The target was intraflagellar transport protein 80 homolog.

Target sequence: MVQTLAWNDTSNLLCGIQDTRFTVWYYPNTVYVDKDLLTRTLYEKDASDFSKNPQIVHFVGNQITIRRADGSLIHVNISPYPVILHEYVSSSKWEDAVRLCRFVKDQTMWACLAAMAVANKDMATAEIAYASIGEIDKVQYINSIKDLPSKESRMAHMLLFSGNMQEAETLLLQTGLIYQAIQVNINLYNWDR

Starting minibinder sequence: RVIEVMEYMRDNVESREDRRILRRIIRKLKNGESVNRTIRRLERKGDDMSLVAAGILKLLLGQ

Predicted starting complex, target first:
């Protein structure tokens, strides 16, 4: 059962606590792009020490502030790299995004970049990112249509989805319902003070 | 803030040379070198690590 959620102040990062799990989804929109990457684009840690009914106060920059049941505060610092990656992508600085991922050498960061690149139809970056996470079939697909620029973009996007369209659609609906239920619970919990 | 990000990078790089570069960046910033001057110095150096650091500093400064 998800207990509390919060969005990042500047970027579309989401954090949440469910029972004994603290999760940060670095790019929740991954569910709409490539369902296989959803569990590869998040950070999890054990939250047994947080308390029985923790509340996320806010998610600012790379710091998440959590209030324990006794009113005391916990400050969790996460990697600053996902926020930086979001900024590069939003500014269409794909070379800087790739350079960051090469520097960080983290499969999770590459998976985020792959999802972001597909979402923004930057197939050159998507190819590099998918290759870096070992998704050879997806790399071969992208290569096969790379020489057809605008048609290539549309076909790559559609085929990545349609290769698992029924499963992706089902997972998207389930994930979407989960996120909506989580958001409602946060709103009710915060306003039921 | 800027220093906190550079310290995170220092603690998480595997390369001894990259760690050395980051330690110098942190030292210069703690000693009062402006972020803009640090960016210019890193851009003049031009190696991969320096360019990554400069890019990140630009993002943080522009926010």
């Amino acid at each position: 059962m998800v207990q509390t959620l919060a969005w990042n102040d500047t970027s579309n990062l989401l954090c949440g606590i469910q029972d004994t799990r603290f999760t940060v989804w670095y790019y929740p929109n991954t569910v709409y792009v490539d369902k296989d990457l959803l569990t590869r684009t998040l950070y999890e840690k054990d939250a047994s020490d947080f308390s029985k009914n923790p509340q996320i106060v806010h998610f600012v920059g790379n710091q998440i502030t959590i209030r324990r049941a006794d009113g005391s505060l916990i400050h969790v610092n996460i990697s600053p790299y996902p926020v930086i990656l979001h900024e590069y992508v939003s500014s269409s600085k794909w070379e800087d995004a790739v350079r960051l991922c090469r520097f960080v050498k983290d499969q999770t960061m590459w998976a985020c970049l792959a999802a972001m690149a597909v979402a923004n139809k930057d197939m050159a970056t998507a190819e590099i990112a998918y290759a870096s996470i070992g998704e050879i079939d997806k790399v071969q697909y992208i290569n096969s249509i790379k020489d057809l620029p605008s048609k290539e973009s549309r076909m790559a996007h559609m085929l990545l989805f349609s290769g698992n369209m029924q499963e992706a659609e089902t997972l998207l609906l389930q994930t979407g319902l989960i996120y909506q239920a989580i958001q409602v619970n946060i709103n009710l919990y915060n306003w039921d003070r | 803030r800027v220093i906190e990000v550079m310290e995170y990078m220092r603690d998480n790089v595997e390369s001894r040379e990259d760690r050395r570069i980051l330690r110098r960046i942190i030292r210069k910033l703690k000693n009062g070198e402006s972020v803009n001057r640090t960016i210019r110095r890193l851009e003049r150096k031009g190696d991969d690590m320096s360019l990554v650091a400069a890019g990140i500093l630009k993002l943080l400064l522009g926010q």

All structures and binding outcomes here came from a computational model judging predicted interfaces, and none was measured.

The first step made the binder changes V52I+L59Y, and there was reason to expect weaker binding. Both enlarged side chains in helix 4, one by a carbon and the other to an aromatic ring. Neither the start nor the variant could be placed reliably on the target, so contacts offered no explanation. The start remained the working design.

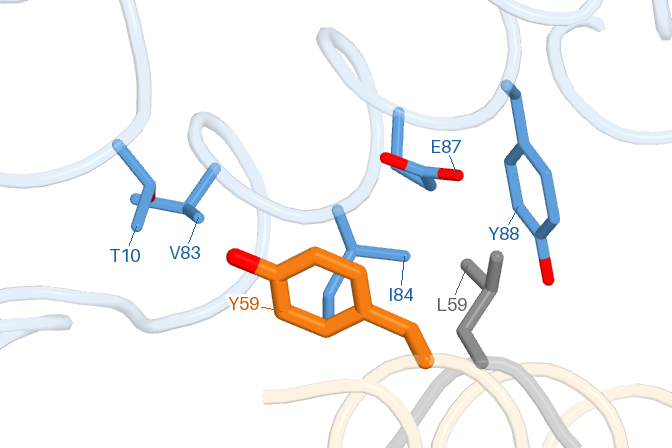
Binder change L59Y is shown with target V83, I84, E87 and Y88, with the old side chain gray, the new one orange and target residues blue. Here and below, any dashes link polar atoms that lie close in one sampled model; the text goes by what most predictions agree on, which may be fewer bonds.

The variant V5I+G55E gave a predicted loss of affinity. It added hydrophobic bulk to helix 1 and replaced a glycine in helix 4 with a long, negatively charged side chain. With no trustworthy binding arrangement, the cause stayed open, and both changes were dropped.

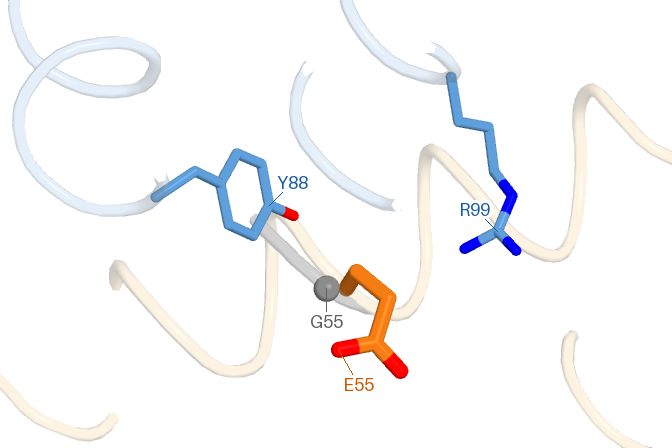
Binder change G55E is shown with target Y88 and R99.

Binding after Y8H+K28A was modelled as weaker. Histidine put a smaller, more polar ring in helix 1, while alanine removed a positive charge from helix 2. The binder's placement was still uncertain, and the working design stayed as it was.

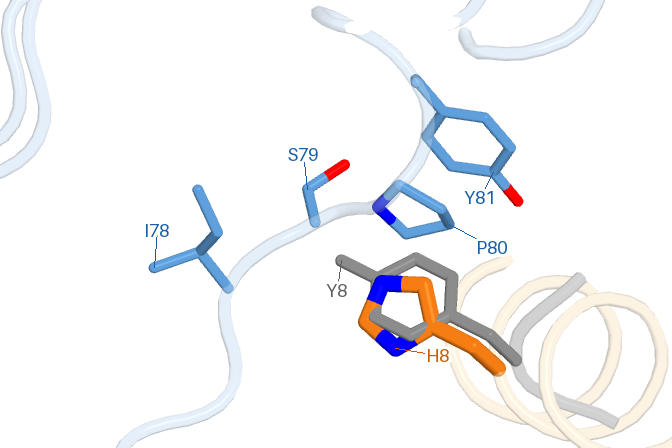
Binder change Y8H is shown with target S79, P80 and Y81.

Incorporating V5A+Y8K was predicted to reduce affinity. Both changes took hydrophobic surface from helix 1, which may have left less to bury against the target, although there were no dependable contacts to support that reading. Neither was kept.

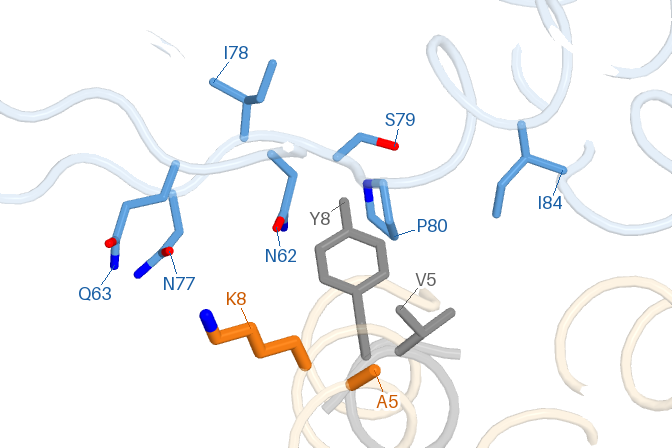
Binder changes V5A+Y8K are shown with target N62, S79, P80 and I84.

The likely effect of Y8F+M9L, as computed, was weaker binding. These were conservative changes in helix 1: the ring lost its hydroxyl, and a flexible hydrophobic chain became a branched one. Again no clear interface emerged to explain the result, and the start was retained.

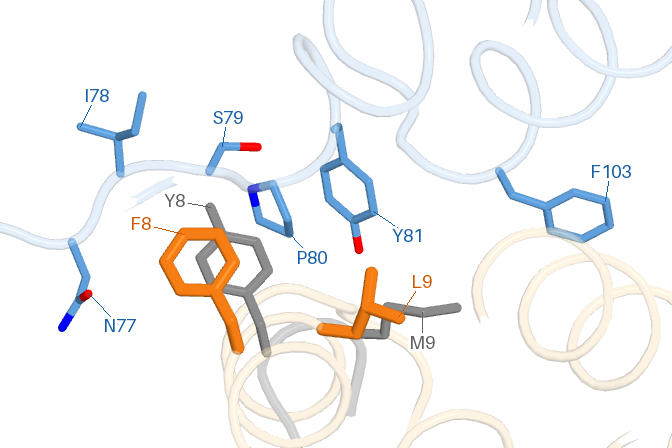
Binder changes Y8F+M9L are shown with target S79, P80, Y81 and F103.

When V13T+M49S was introduced, the predicted verdict was a large improvement, and the binder took up a well-defined position. Its S49, in helix 4, lay against target F103, whereas its T13, in a loop, had no lasting contact with the target. A small serine may have fitted beside the ring where methionine could not, but this step alone could not divide the credit. The pair entered the working design.

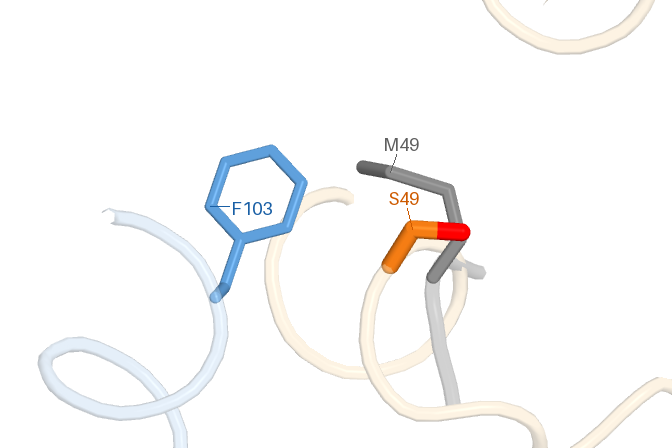
Binder change M49S is shown with target F103.

There was reason to expect that V5Y+L51W made binding much weaker. In the working design, binder V5 in helix 1 rested on target P80, and binder L51 in helix 4 leaned on target R99, whose long side chain offers nonpolar surface as well as charge. The variant had no reliable placement, perhaps because one or both rings were too large for these sites. It was discarded.

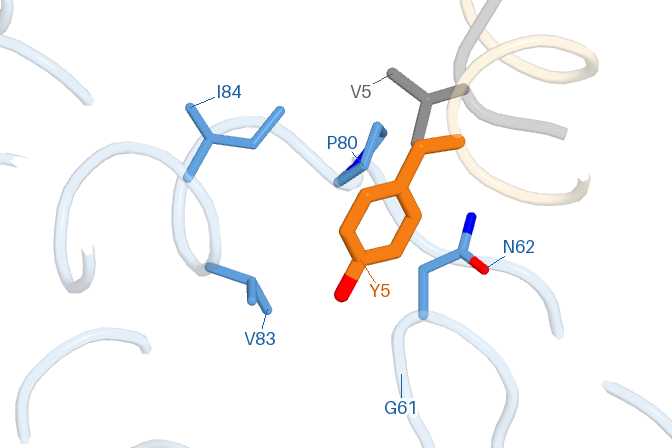
Binder change V5Y is shown with target N62, P80, V83 and I84.

The variant E4R+I56L gave a large predicted loss of affinity. Binder E4 in helix 1 had only grazed target N62, while binder I56 in helix 4 had packed against target I84. Afterward the model could no longer settle on an interface. Either the charge reversal or the altered branching could have been responsible, since leucine matches isoleucine in size but not in shape. Neither was carried forward.

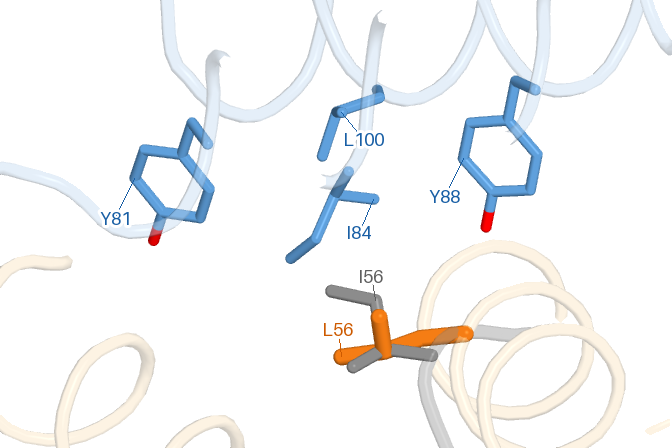
Binder change I56L is shown with target Y81, I84, Y88 and L100.

Binding after S49N+L59F was modelled as much weaker. Of these helix 4 residues, the asparagine still met target F103, but the phenylalanine lay on target V83 and I84, where leucine had touched E87 and Y88. The binder shifted, possibly to accommodate the larger side chains. A new salt bridge between binder D48 and target R99 did not offset the loss, and the pair was rejected.

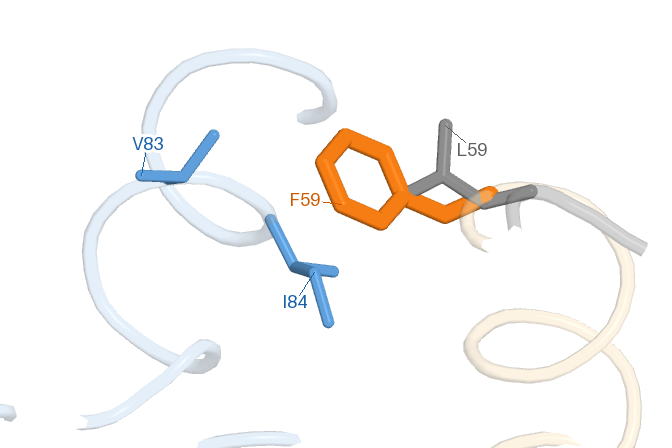
Binder change L59F is shown with target V83 and I84, with the old binder laid onto the new pose.

Incorporating V52I+L59Y, this time into the working design carrying T13 and S49, was predicted to reduce affinity sharply. Binder V52 had nestled among target R99, L100 and F103, and binder L59 had rested against target E87 and Y88. With both enlarged, the binding arrangement became uncertain, which suggested little spare room at one or both sites. Valine and leucine stayed.

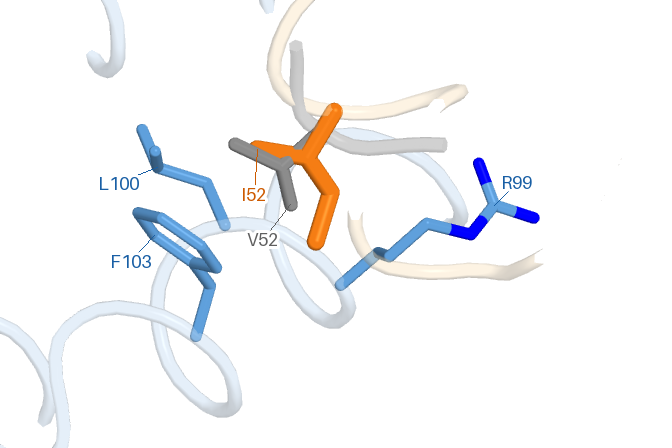
Binder change V52I is shown with target R99, L100 and F103.

The likely effect of M9W+L51G was, by prediction, much weaker binding. Binder M9 in helix 1 had touched target Y81 and F103, a setting that suits methionine because its flexible, sulfur-bearing chain adapts well to aromatic rings. The variant lacked a dependable pose and was dropped. Tryptophan may have crowded those rings, while glycine removed the side chain that had met target R99 and may have loosened helix 4.

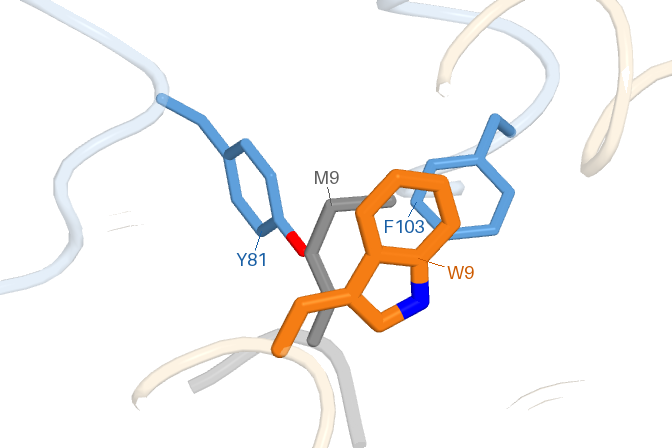
Binder change M9W is shown with target Y81 and F103.

When Y8M+Q63Y was introduced, the computed verdict was impaired binding. Binder Y8 had spread across target S79, P80 and Y81, whereas methionine reached N62 and P80. At the binder's tail, tyrosine just brushed target K93, where glutamine had had no regular partner.

The binder also moved. Its N12 came against target S79 and P80, and its T13 hydrogen-bonded to target Y81, but its V5, M9 and L51 parted from target P80, F103 and R99, respectively. The broad ring of binder Y8 may therefore have helped hold the earlier orientation. The working design was unchanged.

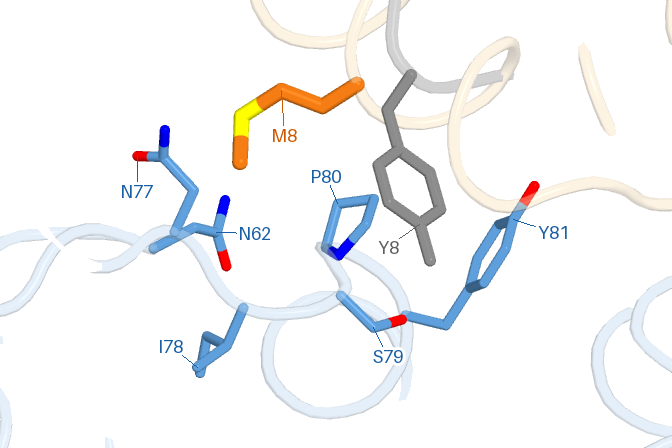
Binder change Y8M is shown with target N62, S79, P80 and Y81.

There was reason to expect much weaker binding from M9Q+Q63H. Binder M9 had packed against target Y81 and F103, binder Q63 had made no consistent contact, and the variant could not be positioned with confidence. Glutamine is about as long as methionine but polar, so lost hydrophobic packing was a plausible cause, though the tail change could not be excluded. Both were set aside.

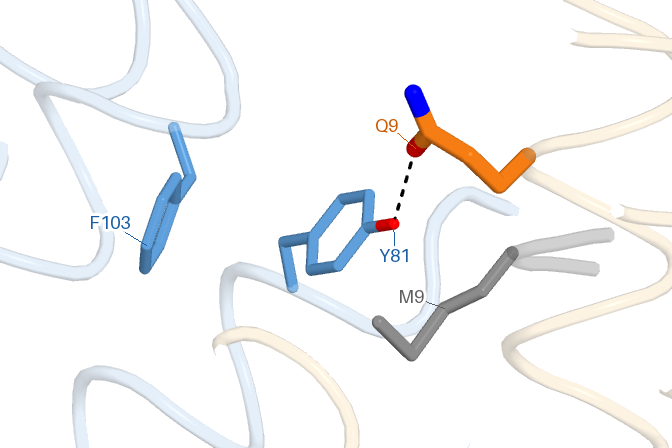
Binder change M9Q is shown with target Y81 and F103.

The variant T13V, which restored the original loop residue, gave a large predicted loss of affinity. Threonine had had no steady partner, whereas valine touched target F103. Binder D18 also reached F103, and binder V5 left target P80. These contacts did not explain the size of the loss, and threonine may have acted through the shape or solvation of the loop. This single change showed that T13 mattered in the model, and it was retained.

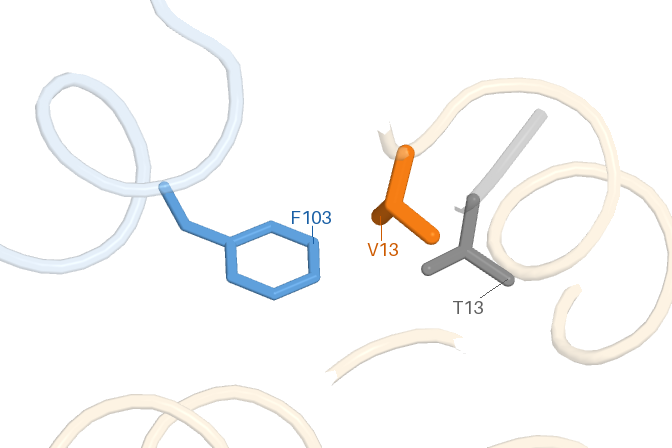
Binder change T13V is shown with target F103.

Binding after D48E was modelled as stronger. The aspartate in helix 4 had packed against target R99, and glutamate kept that contact while adding a salt bridge. Its extra methylene probably brought the negative charge within reach of the arginine. Elsewhere, binder D18 met target F103, binder L59 met target I84, and the backbone of binder G55 hydrogen-bonded to target Y88, while binder V5 lost touch with target P80. The change joined the working design.

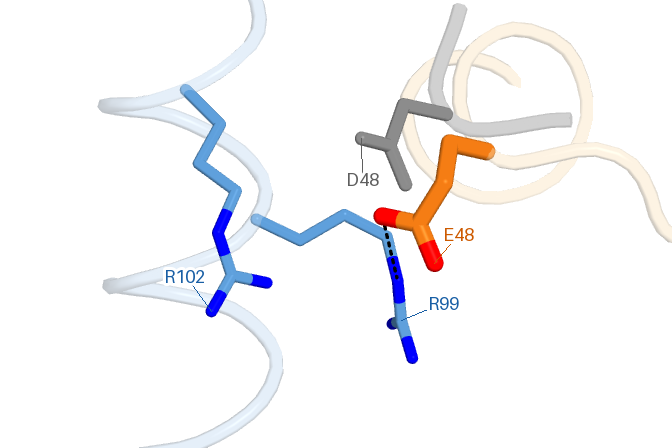
Binder change D48E is shown with target R99 and R102.

Incorporating S49F was predicted to reduce affinity greatly. Phenylalanine touched target F103 as serine had, and binder T13 now touched it too. However, binder D18, L51 and V52 lost their respective contacts with target F103, R99 and L100. The large ring may have acted as a wedge, a reading consistent with the poorer designs that carried methionine or asparagine here. Serine was kept.

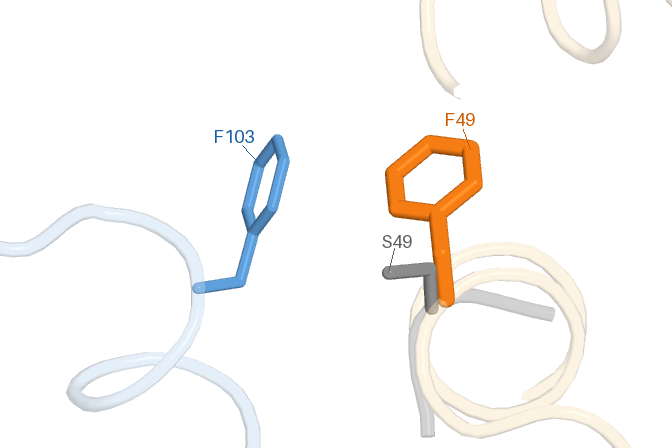
Binder change S49F is shown with target F103.

The likely effect of V2P+G55S, as modelled, was stronger binding. Binder position 2, at the start of helix 1, had no persistent target contact before or after. In helix 4, glycine had bonded to target Y88 through its backbone, whereas serine formed hydrogen bonds with both target Y88 and D96. A short hydroxyl side chain plausibly suited this polar spot, where the glutamate tried earlier might have been too long or repelled by D96. The proline could also have contributed, and both changes were kept.

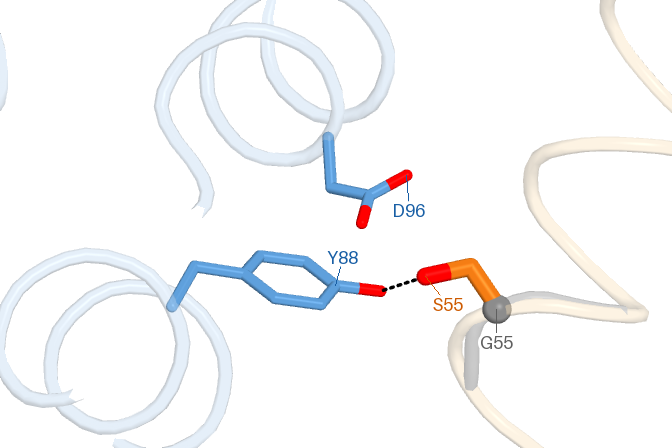
Binder change G55S is shown with target Y88 and D96.

The best design overall thus carried V2P+V13T+D48E+M49S+G55S. It had a confidently modelled interface and was predicted to bind far better than the start.

Final sequence: RPIEVMEYMRDNTESREDRRILRRIIRKLKNGESVNRTIRRLERKGDESSLVAASILKLLLGQ

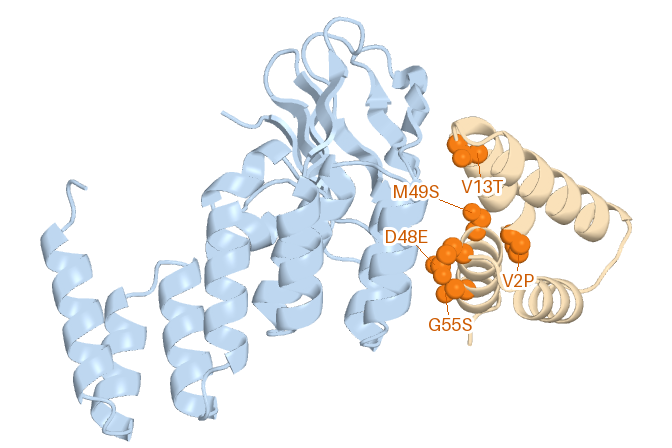
The whole final complex is shown with the target pale blue, the binder pale orange and the side chains that differ from the start as orange spheres.

The predictions favored a binder that laid helix 4 against the target's helices with hydrophobic side chains of moderate size. Binder L51 rested on target R99, V52 on target R99 and F103, I56 on target I84, and L59 on target I84 and E87, with I56 also making a backbone hydrogen bond to target Y88. Helix 1 supplied an aromatic ring, Y8, for target S79, P80 and Y81, and a flexible hydrophobic chain, M9, for target Y81 and F103. Binder D18 in helix 2 also lay against F103.

Around that packing, the predictions favored polar residues of well-matched length: glutamate at binder position 48 to reach target R99, a small serine at 49 beside target F103, and serine at 55 for target Y88 and D96. They also preferred threonine to valine at binder position 13, even without a steady contact.

The clearest things to avoid, each tested alone, were a bulky ring at binder position 49 and valine at 13. Designs with aromatic residues at binder positions 5, 51 or 59, or with replacements for Y8, M9, V52 or I56, were also predicted to bind more weakly, although those changes came in pairs and could not be blamed individually.